Client: What are the target and the starting design, and how do they sit together?

Consultant: The target is a bacterial RNA-binding S4 domain-containing protein: MRQVIVESQEITLEALLKWSGITPTGGQAKRLIQSGMVEVNSIIETRRGRKLVPGDIVHIINTDETIQVVRR

The binder is a nanobody, numbered sequentially along its chain, and starts as: EVKLVESGGGLVQPGGSLRLSCAASGSSSALLIMGWYRQTPGKQRDLVADITALQVAEYGDSVKGRFTISRDNTKNTVYLQMNSLKPEDTAVYYCYGSDSRGAQYWGQGTQVTVSS

It has no reliable placement on the target. All structures and outcomes here are computed predictions, not measurements. Each trial edits the best design so far, the reference, and is compared with it.

Client: Trial 1 changes S to Q at position 98 and R to Y at position 101, in CDR3. What happens?

Consultant: It scores below the reference. Neither design docks convincingly, so contacts offer no explanation.

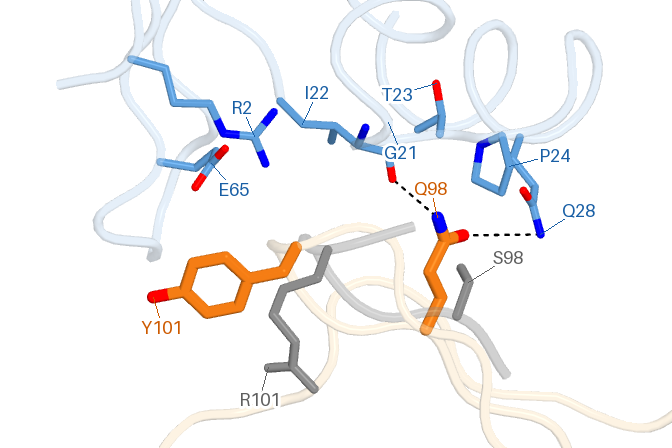
The edits at positions 98 and 101 near target G21, P24 and Q28, with old side chains gray, new ones orange and target residues blue. Each close-up shows one of several predicted models, with close polar atoms joined by dashes; the text follows the consensus of the predictions, so the two can differ.

Client: What about R to I at position 101 alone, in trial 2?

Consultant: Predicted affinity decreases. Swapping a positive charge for a hydrophobic branch leaves the placement unresolved.

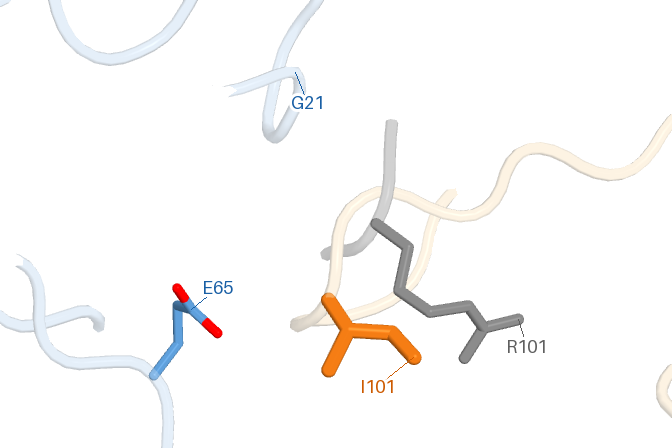
R to I at position 101, with target G21 and E65.

Client: Trial 3 combines I to L at position 33, T to F at position 52 and S to F at position 98.

Consultant: The set is predicted to impair binding. It touches all three CDRs, and without a trustworthy pose no single edit can be blamed.

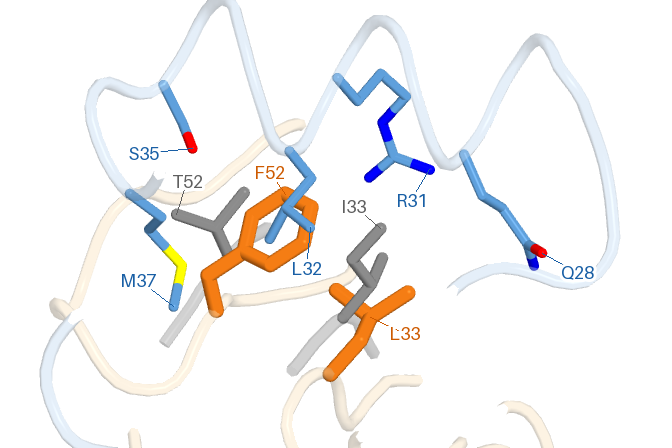
The edits at positions 33 and 52, with target R31, L32 and S35.

Client: And trial 4, I to G at position 33?

Consultant: That scores below the reference. Glycine removes a CDR1 side chain and may loosen the backbone, but the docking remains too uncertain to tell.

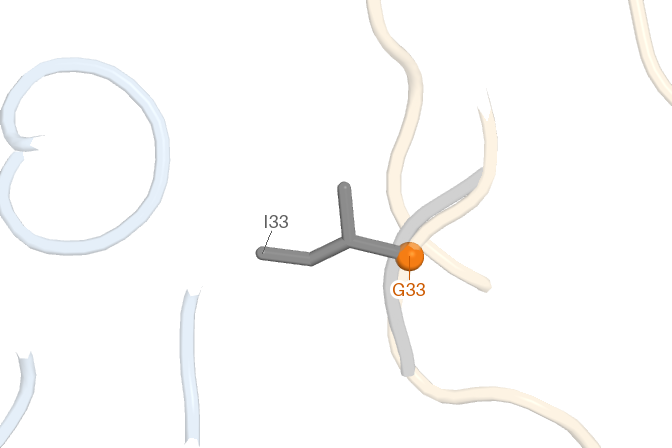
I to G at position 33, with the old binder laid onto the new pose and no target residue close enough to draw.

Client: Trial 5 pairs L to I at position 54 with S to F at position 98.

Consultant: Predicted affinity increases, making this the reference. A credible pose emerges: I54 in CDR2 rests against target G36 and M37, while F98 covers target T23, P24, Q28 and L32. Burying these two hydrophobic side chains plausibly anchors the binder. Their shares aren't separable here, and F98 is not enough in trial 3's combination.

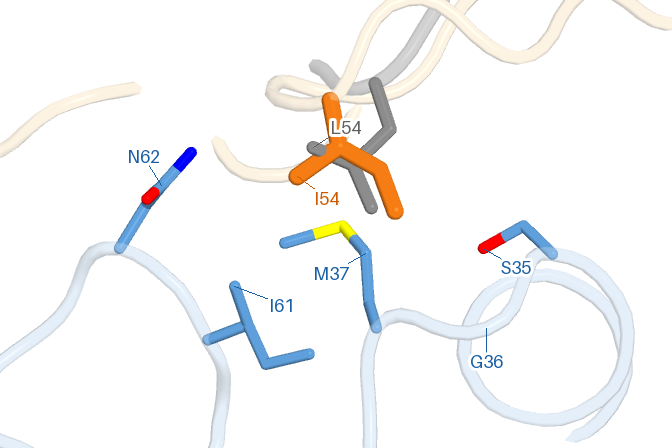
L to I at position 54, with target G36, M37 and I61.

Client: How does trial 6, D to E at position 50, fare?

Consultant: It scores far below the reference. D50 in CDR2 forms a salt bridge with R31 on a target helix; with E50, the pose becomes unreliable. The charge is unchanged, so the extra methylene probably misplaces the carboxylate.

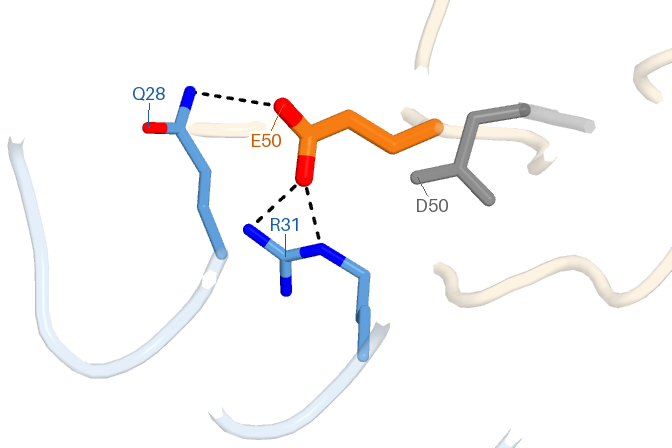
D to E at position 50, with target Q28 and R31.

Client: Trial 7 has I to T at position 54, F to R at position 98 and D to E at position 99.

Consultant: Predicted affinity decreases sharply, and the placement dissolves. D99 only grazes target I22, so the likelier cause is making both hydrophobic anchors polar, though the edits aren't isolated.

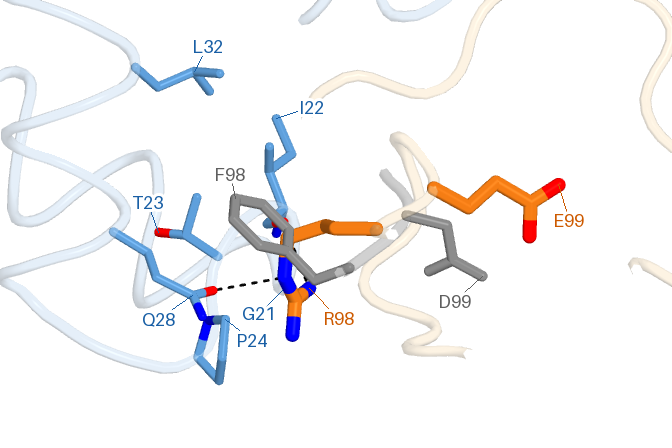
The edits at positions 98 and 99, with target I22, P24 and L32.

Client: Trial 8 is I to L at position 33 on its own.

Consultant: This is predicted to improve binding and becomes the reference. I33 touches target R31 and L32, whereas L33 touches only R31. The contacts don't explain the gain; leucine's shape may simply fit better beside the arginine's aliphatic stem.

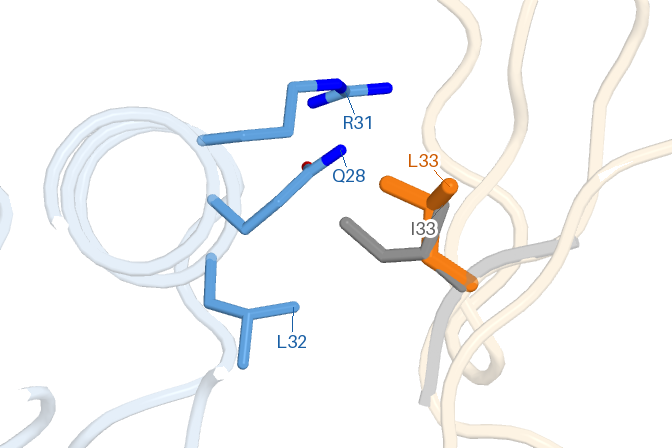
I to L at position 33, with target Q28, R31 and L32.

Client: What does G to F at position 102 do in trial 9?

Consultant: It is predicted to impair binding severely. G102 in CDR3 makes a backbone-to-backbone hydrogen bond with target G21. F102 instead contacts target I22, T23, L32, I60 and E65, and binder L32 reaches target T63. However, the backbone bond disappears, along with hydrogen bonds from binder Y96 to target Q28 and binder S100 to target E65. F98 also leaves target P24. The ring seems to win its contacts by displacing the loop.

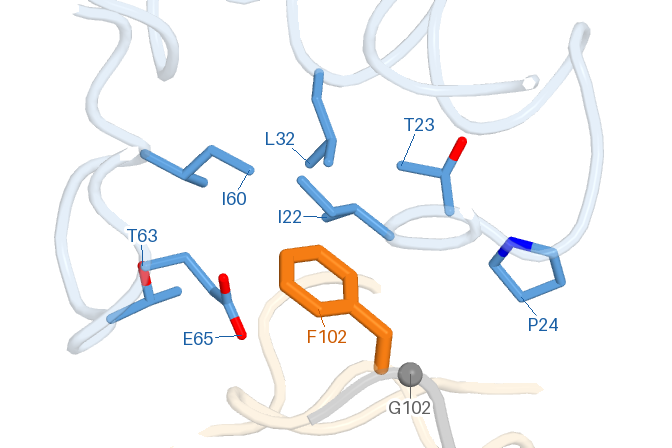
G to F at position 102, with the old binder laid onto the new pose beside target I22, L32 and I60.

Client: And V to S at position 56, in trial 10?

Consultant: It scores about level with the reference, which stays. Both CDR2 residues touch target S35 and hydrogen-bond to target R31 through their backbone. Serine adds another bond to R31, while binder Y96 loses packing against target Q28, so the effects may cancel.

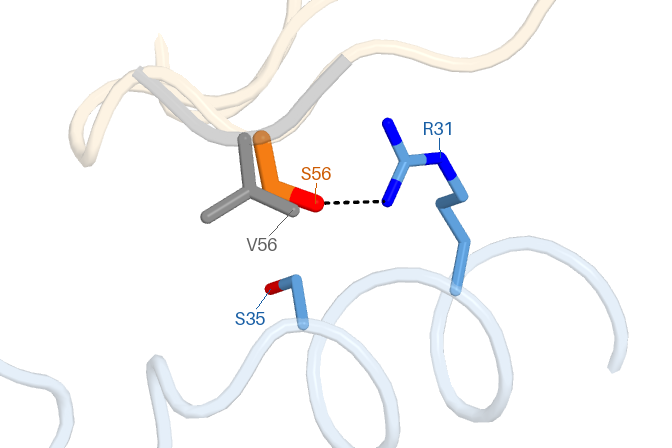
V to S at position 56, with target R31 and S35.

Client: Trial 11 changes L to R at position 32.

Consultant: Predicted affinity decreases steeply. Binder L32 in CDR1 lies against the target's own L32, and with arginine no dependable pose remains. A long, charged side chain probably suits this hydrophobic patch poorly.

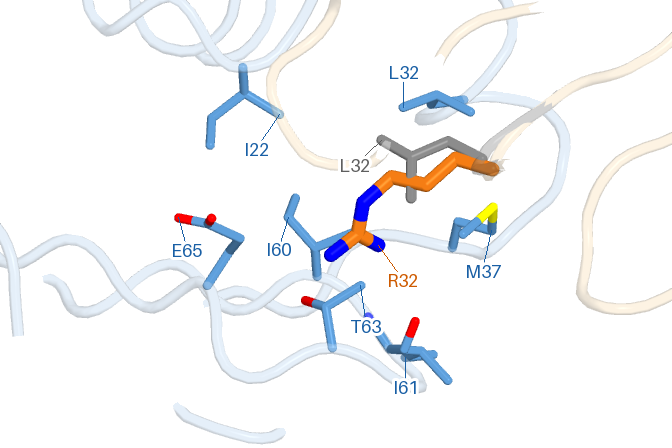
L to R at position 32, with the variant laid onto the earlier pose near target L32, M37 and I60.

Client: Trial 12 takes L to I at position 33 and F to L at position 98.

Consultant: The pair scores well below the reference. I33 regains target L32, but L98 misses it, keeping only P24 and Q28. Binder S100 also loses target E65. Undoing trial 8 presumably costs something, and leucine may cover too little of the ring's footprint.

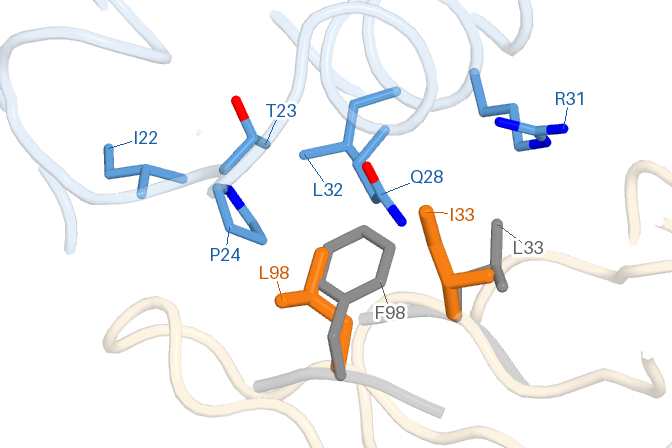
The edits at positions 33 and 98, with target P24, Q28 and L32.

Client: Trial 13 brings I to V at position 51, I to F at position 54 and S to T at position 100.

Consultant: Together they are predicted to impair binding. Position 51 only brushes target R31 either way. F54 adds target I61, and binder T52 gains contacts with target R31 and S35. Yet T100, while touching target T63 and E65, lacks serine's hydrogen bond to E65, and binder Y96 loses packing against target Q28. Those losses may outweigh the gains.

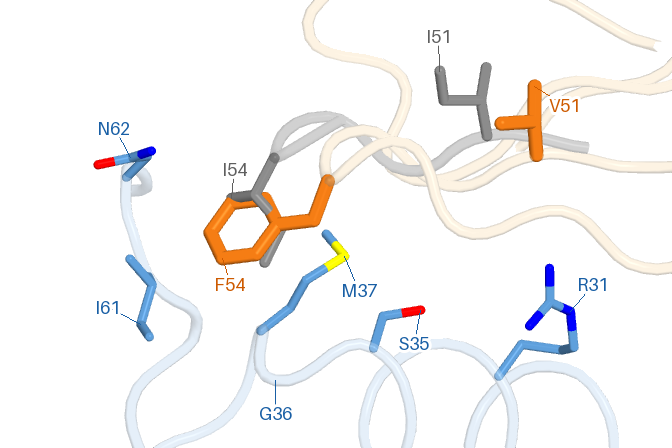
The edits at positions 51 and 54, with target R31, M37 and I61.

Client: What about trial 14, L to D at position 33 and T to D at position 52?

Consultant: Predicted affinity decreases greatly, with no credible docking left. In the reference, L33 meets target R31 and T52 meets target M37. An acid near arginine can look attractive, but two more beside binder D50 may repel each other and be costly to bury.

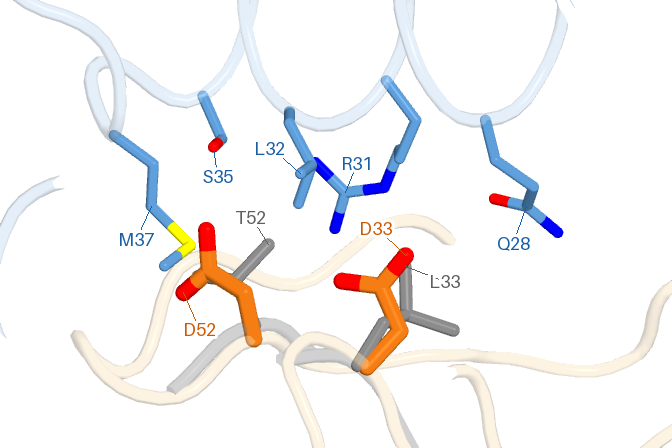
The edits at positions 33 and 52, with the variant laid onto the earlier pose near target R31 and M37.

Client: Trial 15 makes Y to V at position 96, S to M at position 100 and R to N at position 101.

Consultant: It scores far below the reference and loses its defined placement. R101 only skims target G21 and I22. The hydroxyls of Y96 and S100, suited to bonding with target Q28 and E65, are likelier to be missed, though no edit is isolated.

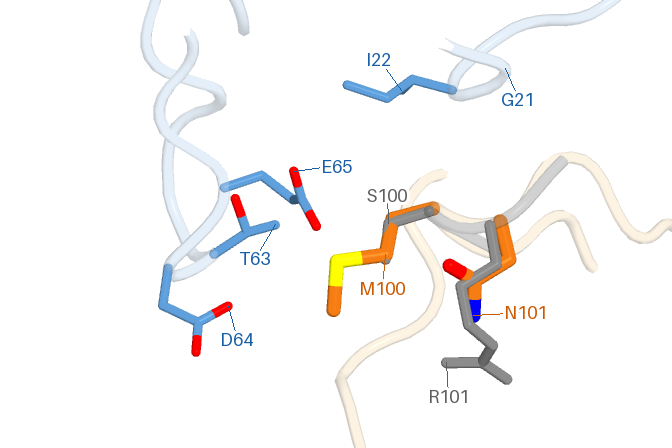
The edits at positions 100 and 101, with target G21, I22 and E65.

Client: And trial 16, F to S at position 98?

Consultant: This is predicted to impair binding heavily. Without the ring against target P24, Q28 and L32, the pose is uncertain even with I54 present. This single edit supports F98 as an anchor.

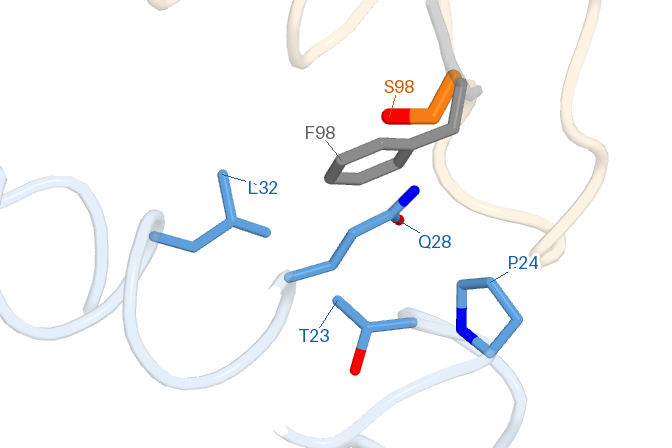
F to S at position 98, with target P24, Q28 and L32.

Client: Trial 17 combines V to S at position 56, E to I at position 58 and Q to E at position 104.

Consultant: It scores above the reference and replaces it. S56 keeps valine's contacts. I58 in CDR2 gives up a salt bridge to target R31 but still lies against it, and E104 in CDR3 touches target P24 as glutamine does. Binder G102 gains a backbone bond to target I22. Since S56 alone is neutral, the other edits or the combination probably account for the gain.

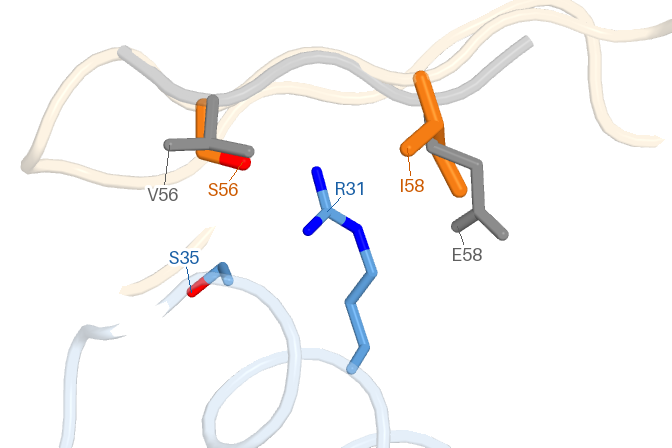
The edits at positions 56 and 58, with target R31 and S35.

Client: Trial 18 has L to V at position 32 and S to Y at position 56.

Consultant: Predicted affinity decreases markedly. V32 retains target L32 and M37. Y56 still touches target S35 but loses the backbone bond to R31, and binder S100 trades its bond to target E65 for contact with T63. Tyrosine's bulk may shift the binder, though valine could contribute.

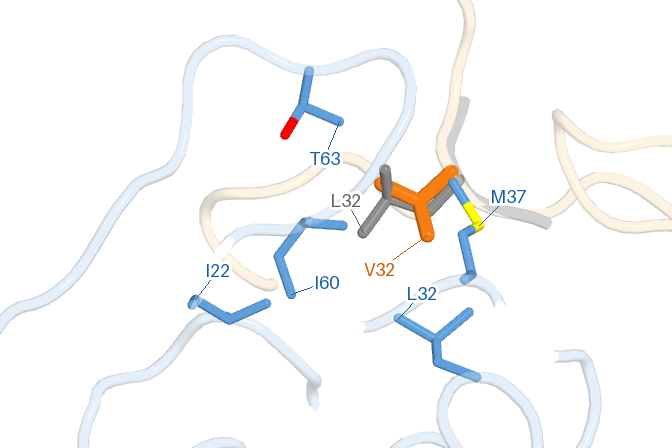
L to V at position 32, with target L32, M37 and I60.

Client: What happens in trial 19, A to D at position 53?

Consultant: It scores below the reference. Either CDR2 residue makes only glancing contact with target M37 and N62, while binder L32 gains target I60 and binder T52 gains target M37. The contacts don't account for the decline, though an unpaired charge might.

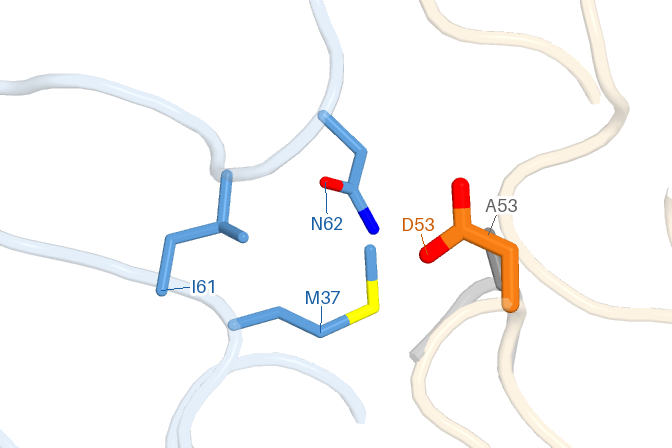
A to D at position 53, with target M37, I61 and N62.

Client: Which design is best overall?

Consultant: The one from trial 17, carrying L33, I54, S56, I58, F98 and E104. It scores far above the start, with a confidently predicted interface: EVKLVESGGGLVQPGGSLRLSCAASGSSSALLLMGWYRQTPGKQRDLVADITAIQSAIYGDSVKGRFTISRDNTKNTVYLQMNSLKPEDTAVYYCYGFDSRGAEYWGQGTQVTVSS

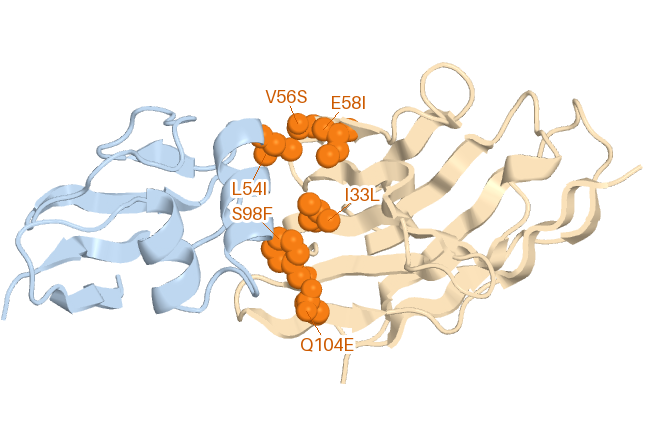
The final complex, with the target pale blue, the binder pale orange and side chains that differ from the start as orange spheres.

Client: So what does this target want from a binder?

Consultant: The predictions favor hydrophobic anchors: F98 over target T23, P24, Q28 and L32; I54 against target G36, M37 and I61; and binder L32 on target L32 and M37. Around target R31, they favor a short acid at position 50, leucine at 33 and a small residue at 56 that preserves its backbone bond, with isoleucine accommodated at 58. In CDR3, they favor hydroxyl-bearing Y96 and S100 for target Q28 and E65, and glycine at 102 for backbone bonds to target G21 and I22.

They disfavor polar or smaller replacements for the anchors, a longer acid at 50, extra acids around 33, 52 and 53, and bulk at 102 or possibly 56. Added contacts are not predicted to pay when they come at the expense of those hydrogen bonds.